Client: The target is an ester cyclase from Actinomycetes.

Target sequence: MTPVLKRLLDLWQRPVVAGPDAEAAFREVYADPVTVNGTPMSVADLVQRARMLQGAFTELRMEVVHDYELPSRIVVAFFMHGRHTGPLVTTAGTVPATGRQVTQRITDILTLTDGRISDIWVISDDLGLLQQLDAVRLA

Starting minibinder: GRFLQLADIFKEADGKRLRLVLLKNPGEYWLYKFENDHEFALGIFDTLEEAIDAAEKNGFDAEEVKRRVEEAYAAAQ

The two are predicted to dock like this:
């Protein structure tokens, strides 16, 4: 596992307090801005996303299944484990805390520029997550 | 978790589908924006005024947000 991947996983597993310290820590890993699935996001945007993720889930742990280092790229497949203890905002609505333990499969293609992540192409199994929460049904 | 959804506002602008979600959690206000379903976590604020200011900076009408908040509290009585 490369150093940048280790730092990335650490940033997203640990409690995040908004402010210049969090932004500095994220800026050591990410370009500012970083493109996420074609949309530019600032480091401040990512810090807020991390804060709100940790507001929805406690006991966050990332378990790497595959990692591949390529020239200027990392491909990582991992599980996000957590307990659903706060509101989870989705495009389909907000899911109140369920208390349930969940595991979500995530795959990232990370592009590095000057040793920092400049592009993230990410797929997360959102349907699987919502099914574990009993938050979806077919119409 | 205990929360109150204070606003859920949809609009279209410049060829994009936009959505603003404002939640009240104990002691704080959580604000989200979606642009064509891409989520932005705009912040966690100590006051409603700060959250409304952030919504306005993100292209949503402050008076509409205030109205939705008033309606949400009235409905929760």
């Amino acid at each position: 596992m490369t150093p940048v991947l280790k730092r990335l996983l650490d940033l997203w597993q640990r409690p995040v307090v908004a402010g210049p310290d969090a932004e500095a820590a994220f800026r050591e890993v990410y370009a500012d801005p970083v493109t996420v699935n074609g949309t530019p996001m600032s480091v401040a945007d990512l810090v807020q996303r991390a804060r709100m993720l940790q507001g929805a889930f406690t006991e966050l742990r990332m378990e790497v299944v595959h990692d591949y280092e390529l020239p200027s790229r990392i491909v990582v497949a991992f599980f996000m484990h957590g307990r659903h203890t706060g509101p989870l905002v989705t495009t389909a609505g907000t899911v109140p805390a369920t208390g349930r333990q969940v595991t979500q499969r995530i795959t990232d293609i990370l592009t590095l520029t000057d040793g920092r992540i400049s592009d993230i192409w990410v797929i997360s199994d959102d349907l699987g997550l919502l099914q574990q929460l009993d938050a979806v049904r077919l119409a | 978790g205990r929360f109150l959804q204070l606003a859920d506002i949809f609009k279209e602008a410049d060829g994009k589908r936009l959505r603003l979600v404002l939640l009240k959690n104990p002691g704080e206000y959580w604000l989200y924006k979606f642009e064509n379903d891409h989520e932005f976590a705009l912040g966690i604020f100590d006051t409603l005024e700060e959250a409304i200011d952030a919504a306005e900076k993100n292209g949503f009408d402050a008076e509409e947000v205030k109205r939705r908040v008033e309606e949400a509290y009235a409905a929760a009585q």

Consultant: All structures and changes in binding discussed here are predictions, not measurements.

Client: Does binding survive Glu39Lys/Phe40Ile in the binder intact?

Consultant: Yes, it is predicted to stay about the same, so the starting design remains the incumbent. Lys39 hydrogen-bonds to the backbone of target Val89, but loses the bond that Glu39's backbone makes with target Arg49. Phe40 rests on target Thr39 and Met41, whereas the smaller Ile40 only grazes Thr39. Gains and losses may cancel.

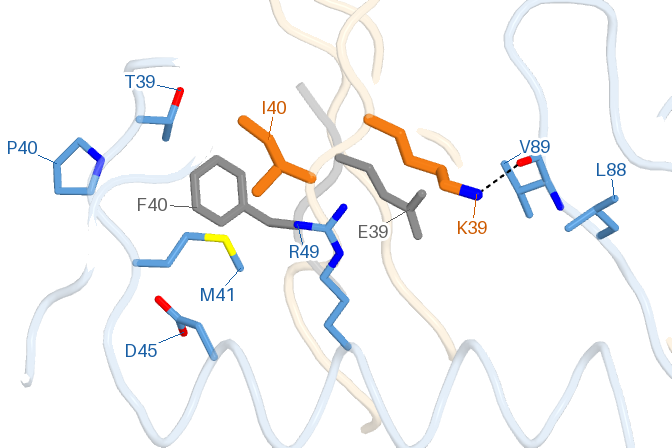
Glu39Lys/Phe40Ile near target Thr39, Met41, Arg49 and Val89, with old side chains gray, new ones orange and target residues blue. These views use one predicted model apiece and draw its polar contacts as dashes; the text counts only contacts that most of the models share.

Client: Categorise Phe3Ile/Arg19Gln: affinity-enhancing, affinity-reducing or affinity-neutral.

Consultant: Strongly affinity-reducing, by prediction, with no reliable placement on the target. In the incumbent, Phe3 lies against target Pro87, Thr94 and Pro96, while Arg19 hydrogen-bonds to the backbone of target Thr90 and Thr91. Glutamine is shorter and uncharged and may not reach, but either edit could be responsible.

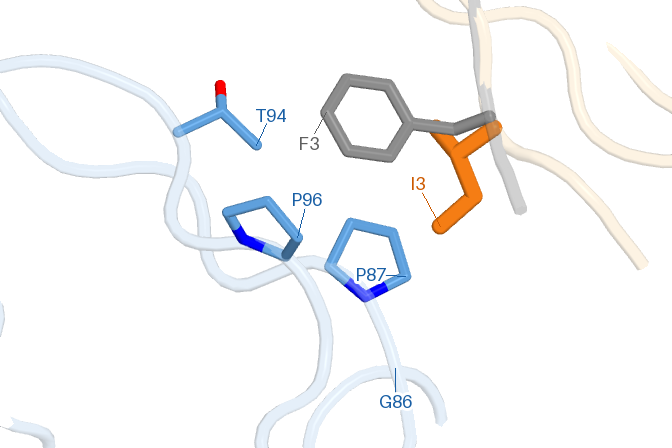
Phe3Ile, overlaid on the earlier design's pose, beside target Pro87, Thr94 and Pro96.

Client: Does binding get worse or better with Arg19Met/Phe34Ile?

Consultant: Much worse, most likely, and the predicted arrangement is uncertain. Methionine cannot donate Arg19's hydrogen bonds, and isoleucine lacks the broad ring that Phe34 lays over target Val89, Thr90 and Thr91. Both edits disturb the grip on one stretch of the target, and their effects can't be separated.

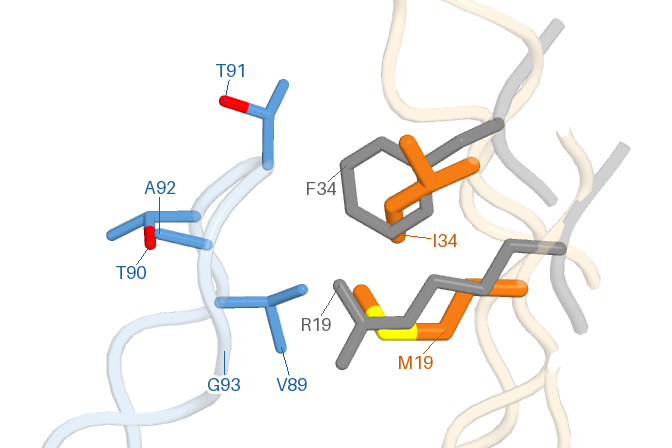
Arg19Met/Phe34Ile beside target Val89, Thr90 and Thr91.

Client: Does binding come through Tyr32Phe/Gly43Asp intact?

Consultant: No, it is predicted to weaken sharply, leaving no dependable pose. Binder Tyr32 sits against target Met52 and Val89, and Gly43 just brushes target Gln48 and Met52. An aspartate might crowd that spot, although this variant can't distinguish that from the loss of the tyrosine hydroxyl.

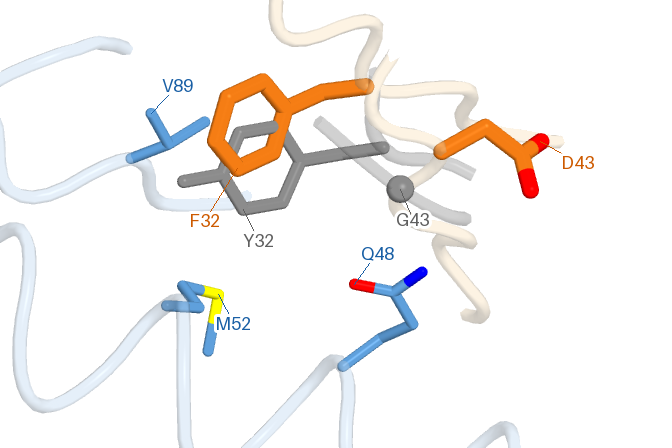
Tyr32Phe/Gly43Asp with target Gln48, Met52 and Val89.

Client: How would you categorise Tyr32Phe alone?

Consultant: Strongly affinity-reducing in the prediction, again without a settled pose. Removing the hydroxyl is therefore enough, and Gly43Asp can't be judged from the previous variant. Tyr32's packing on target Met52 and Val89 doesn't explain this, since phenylalanine keeps the ring.

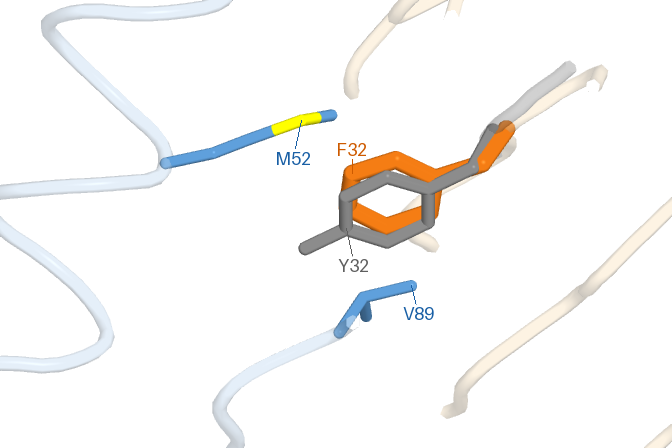
Tyr32Phe beside target Met52 and Val89.

Client: Can you tell me whether Asn25Ser/His38Leu makes binding worse or better?

Consultant: Worse, most likely, and the modelled position is doubtful. Binder Asn25 hardly reaches target Pro87, whereas His38 nestles against target Val36, Thr39 and Met41. Losing that flat, polar ring seems the likelier cause, though neither edit is isolated.

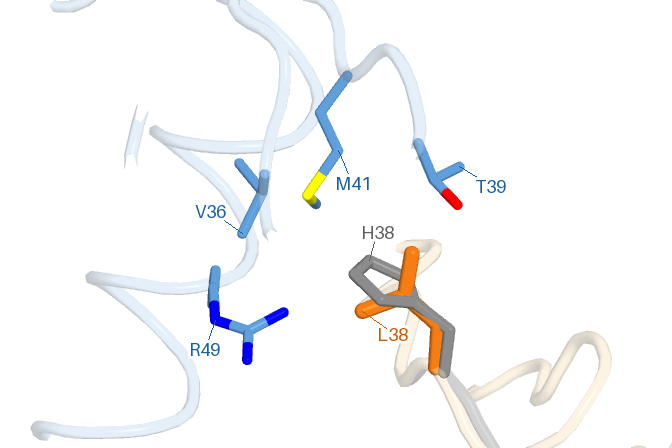
His38Leu among target Val36, Thr39, Met41 and Arg49.

Client: Does binding survive Ile44Pro?

Consultant: No, it is expected to weaken greatly, and no convincing complex emerges. Ile44, on the binder's fourth strand, leans on Arg51 and Met52 in a target helix. Proline has no backbone amide hydrogen and fits strands poorly, so it may distort the strand as well as give up that contact.

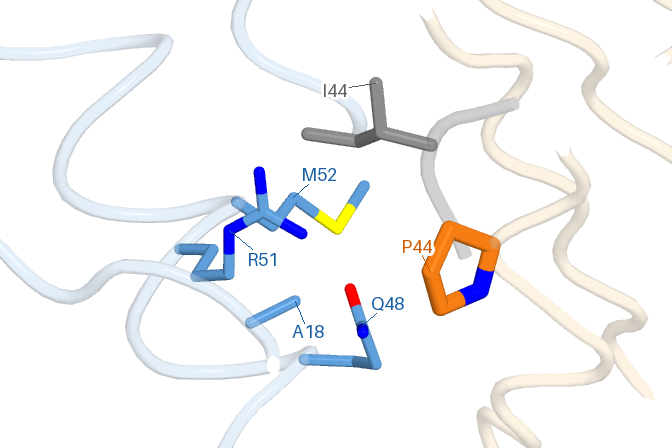
Ile44Pro facing target Gln48, Arg51 and Met52.

Client: Is Glu39Gln/Ala76Ser affinity-enhancing, affinity-reducing or affinity-neutral?

Consultant: Affinity-enhancing, as predicted, and it becomes the incumbent. Binder Gln39 keeps the backbone hydrogen bond to target Arg49 and adds a bond to the backbone of target Val89. Its amide can donate a hydrogen bond, which glutamate's carboxylate cannot. Binder position 76 has no lasting target contact before or after, so Gln39 is the likelier contributor.

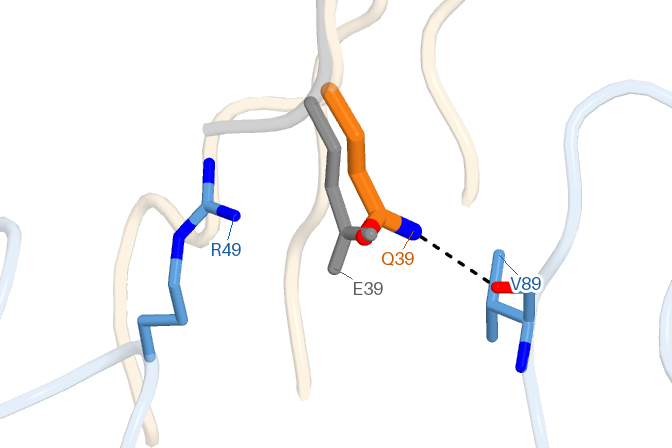
Glu39Gln with target Arg49 and Val89.

Client: Is binding worse or better with Leu31Val/Gln39Asn?

Consultant: Worse, according to the prediction, despite a new salt bridge from binder Glu28 to target Arg51. Asn39 retains the backbone bond to target Arg49 but loses the bond to Val89, probably because it is a carbon shorter. Binder residue 31 only skims target Met52 either way, though valine could affect the fold.

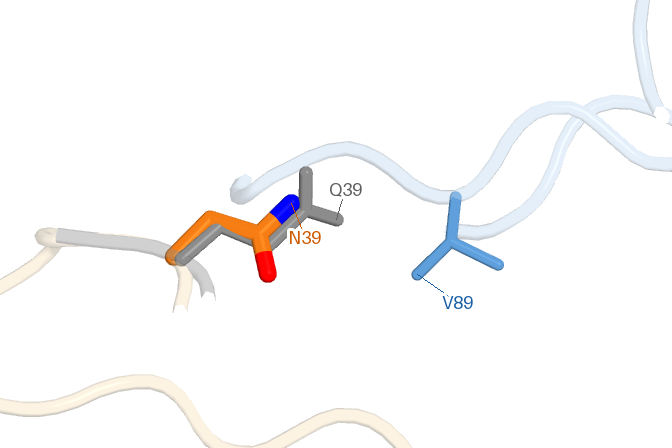
Gln39Asn near target Val89.

Client: Does binding stay intact with Gly1Met/Ala13Glu?

Consultant: No, it is predicted to weaken. Neither binder position, in the opening loop and first strand respectively, touches the target consistently before or after. The contacts don't explain this result.

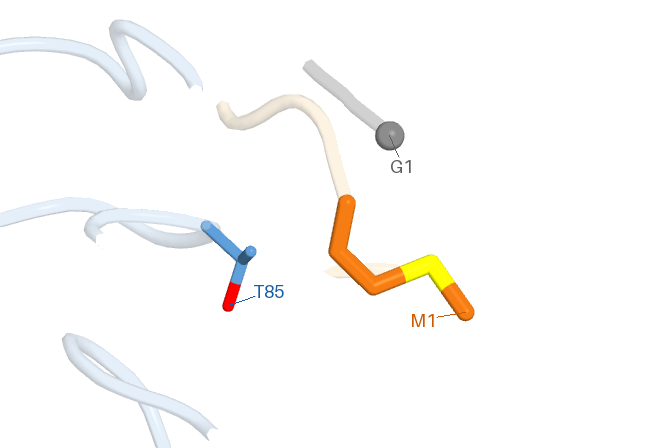
Gly1Met near target Thr85.

Client: Categorise the effect of Gln5Tyr/Ile44Leu on affinity.

Consultant: Strongly affinity-reducing, as computed, with no trustworthy pose. Binder Gln5 hydrogen-bonds to target Thr94, a link that a bulky tyrosine may not reproduce. Leucine stays hydrophobic but branches differently from Ile44, which could change the fit against target Arg51 and Met52. Either edit might account for it.

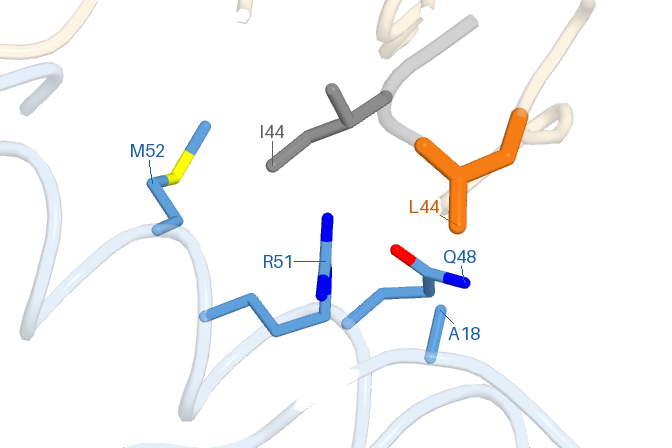
Ile44Leu facing target Gln48, Arg51 and Met52.

Client: Does Asn25Leu make binding worse or better?

Consultant: Better, most likely, and this variant takes over as the incumbent. Where binder Asn25 only grazes target Pro87, leucine settles against it, and a nonpolar side chain plausibly suits proline's hydrocarbon ring. Elsewhere, binder His38 gains a hydrogen bond to target Arg49, Phe40 reaches target Asp45, and Gly1 makes a backbone bond with target Thr85. Binder Arg19 gives up its bond to target Thr90.

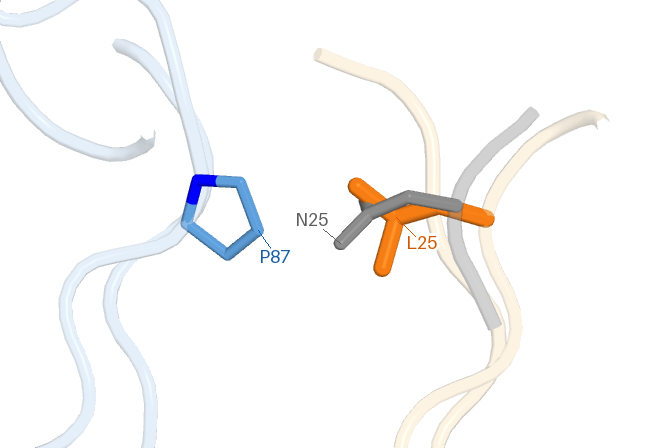
Asn25Leu beside target Pro87.

Client: Does binding survive Asp37Asn/His38Gln intact?

Consultant: No, it weakens in the prediction. Binder residue 37 stays against target Thr91 but loses its charge. Gln38 hydrogen-bonds to target Thr39 and the Val36 backbone and still touches Met41, yet it lacks histidine's packing on Val36 and Thr39 and its bond to Arg49. The new bonds may not replace the ring, or the lost charge may matter.

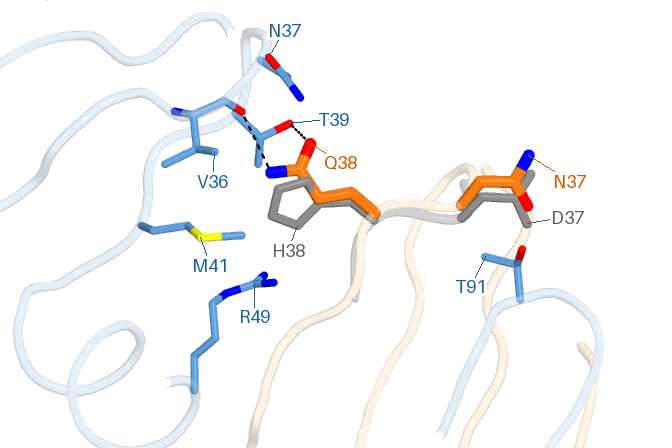
Asp37Asn/His38Gln with target Val36, Thr39, Met41, Arg49 and Thr91.

Client: Which category does Phe3Ile fall into on its own?

Consultant: Roughly affinity-neutral, by prediction, so the incumbent stays. Ile3 keeps the contacts with target Pro87 and Pro96 and loses Thr94, which binder Leu23 now touches. A ring seems unnecessary here. That points to Arg19Gln as the problem in the earlier pair, although the incumbent has changed since then.

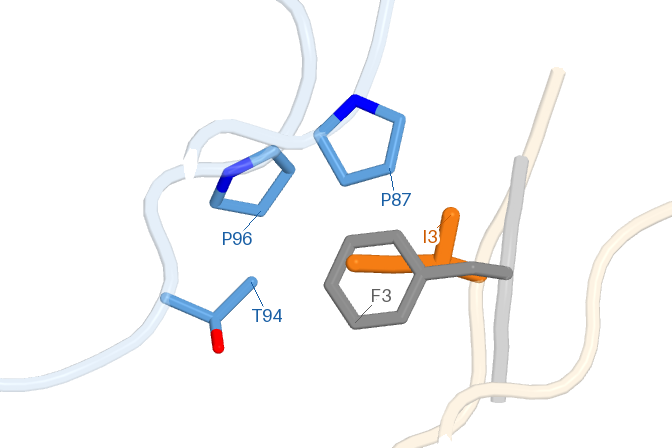
Phe3Ile beside target Pro87, Thr94 and Pro96.

Client: Can you tell me whether binding gets worse or better with Phe3Tyr/Asp37Asn?

Consultant: Worse, most likely. Tyr3 covers target Pro87, Thr94 and Pro96 as phenylalanine does, and Asn37 still meets target Thr91, so the contacts offer no explanation. Both variants carrying Asp37Asn fare worse, which hints that the binder's aspartate matters, but that edit never appears alone.

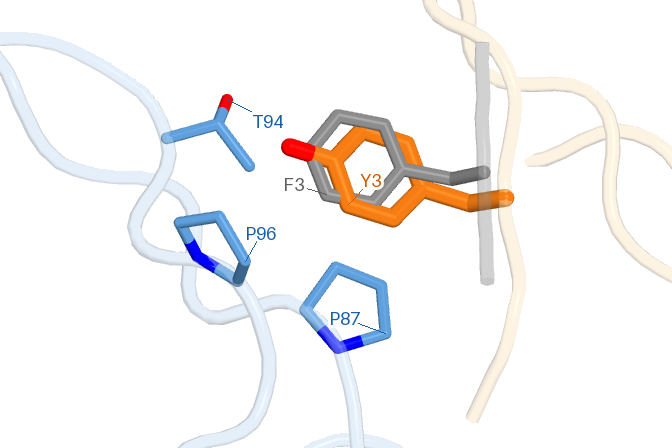
Phe3Tyr beside target Pro87, Thr94 and Pro96.

Client: Does binding survive Ile44Phe/Asp53Glu intact?

Consultant: Yes, and it is predicted to improve, making this the new incumbent. In the previous one, Ile44 touches only target Met52, while the larger Phe44 spans Arg51 and Met52, although binder Trp30 loses its contact with Met52. An aromatic face can lie along both long side chains. Binder residue 53 has no persistent target contact either way, so Phe44 is the probable, though not isolated, cause.

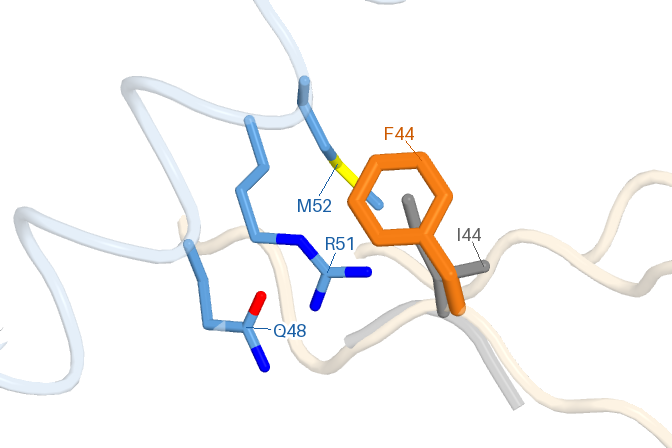
Ile44Phe facing target Gln48, Arg51 and Met52.

Client: Which design is best overall?

Consultant: That last variant, which carries Asn25Leu, Glu39Gln, Ile44Phe, Asp53Glu and Ala76Ser. It is predicted to bind far better than the start, with a confidently modelled interface.

Final sequence: GRFLQLADIFKEADGKRLRLVLLKLPGEYWLYKFENDHQFALGFFDTLEEAIEAAEKNGFDAEEVKRRVEEAYAASQ

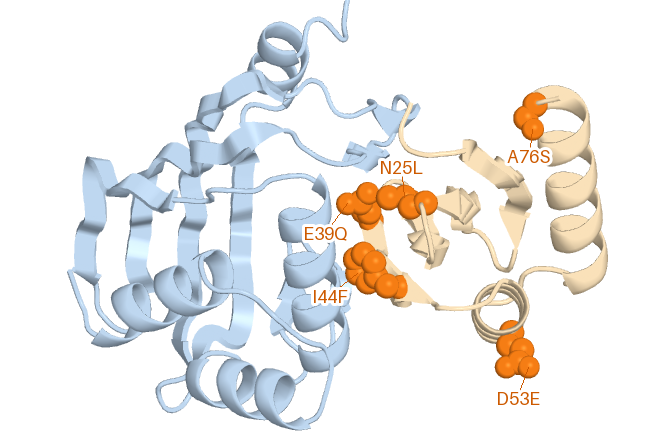
The whole final complex, with the target pale blue, the binder pale orange and side chains that differ from the start as orange spheres.

Client: What does this target want from a binder?

Consultant: The predictions favor nonpolar cover for target Pro87 and Pro96, with leucine at binder position 25 and phenylalanine or isoleucine at 3. Around target Arg51 and Met52, they favor Tyr32, hydroxyl included, and apparently a phenylalanine at 44.

Along target Val89 to Thr94, they favor side chains that can reach and donate hydrogen bonds, namely binder Gln39, Arg19 and Gln5, alongside the ring of Phe34. Binder His38 and Phe40 cover target Thr39 and Met41. The evidence for all of these comes from paired edits, so it is less certain.

The clearest things to avoid are Tyr32Phe and proline at binder position 44. The predictions also argue, more tentatively, against replacing Arg19 or His38, shortening Gln39 or removing the charge of Asp37.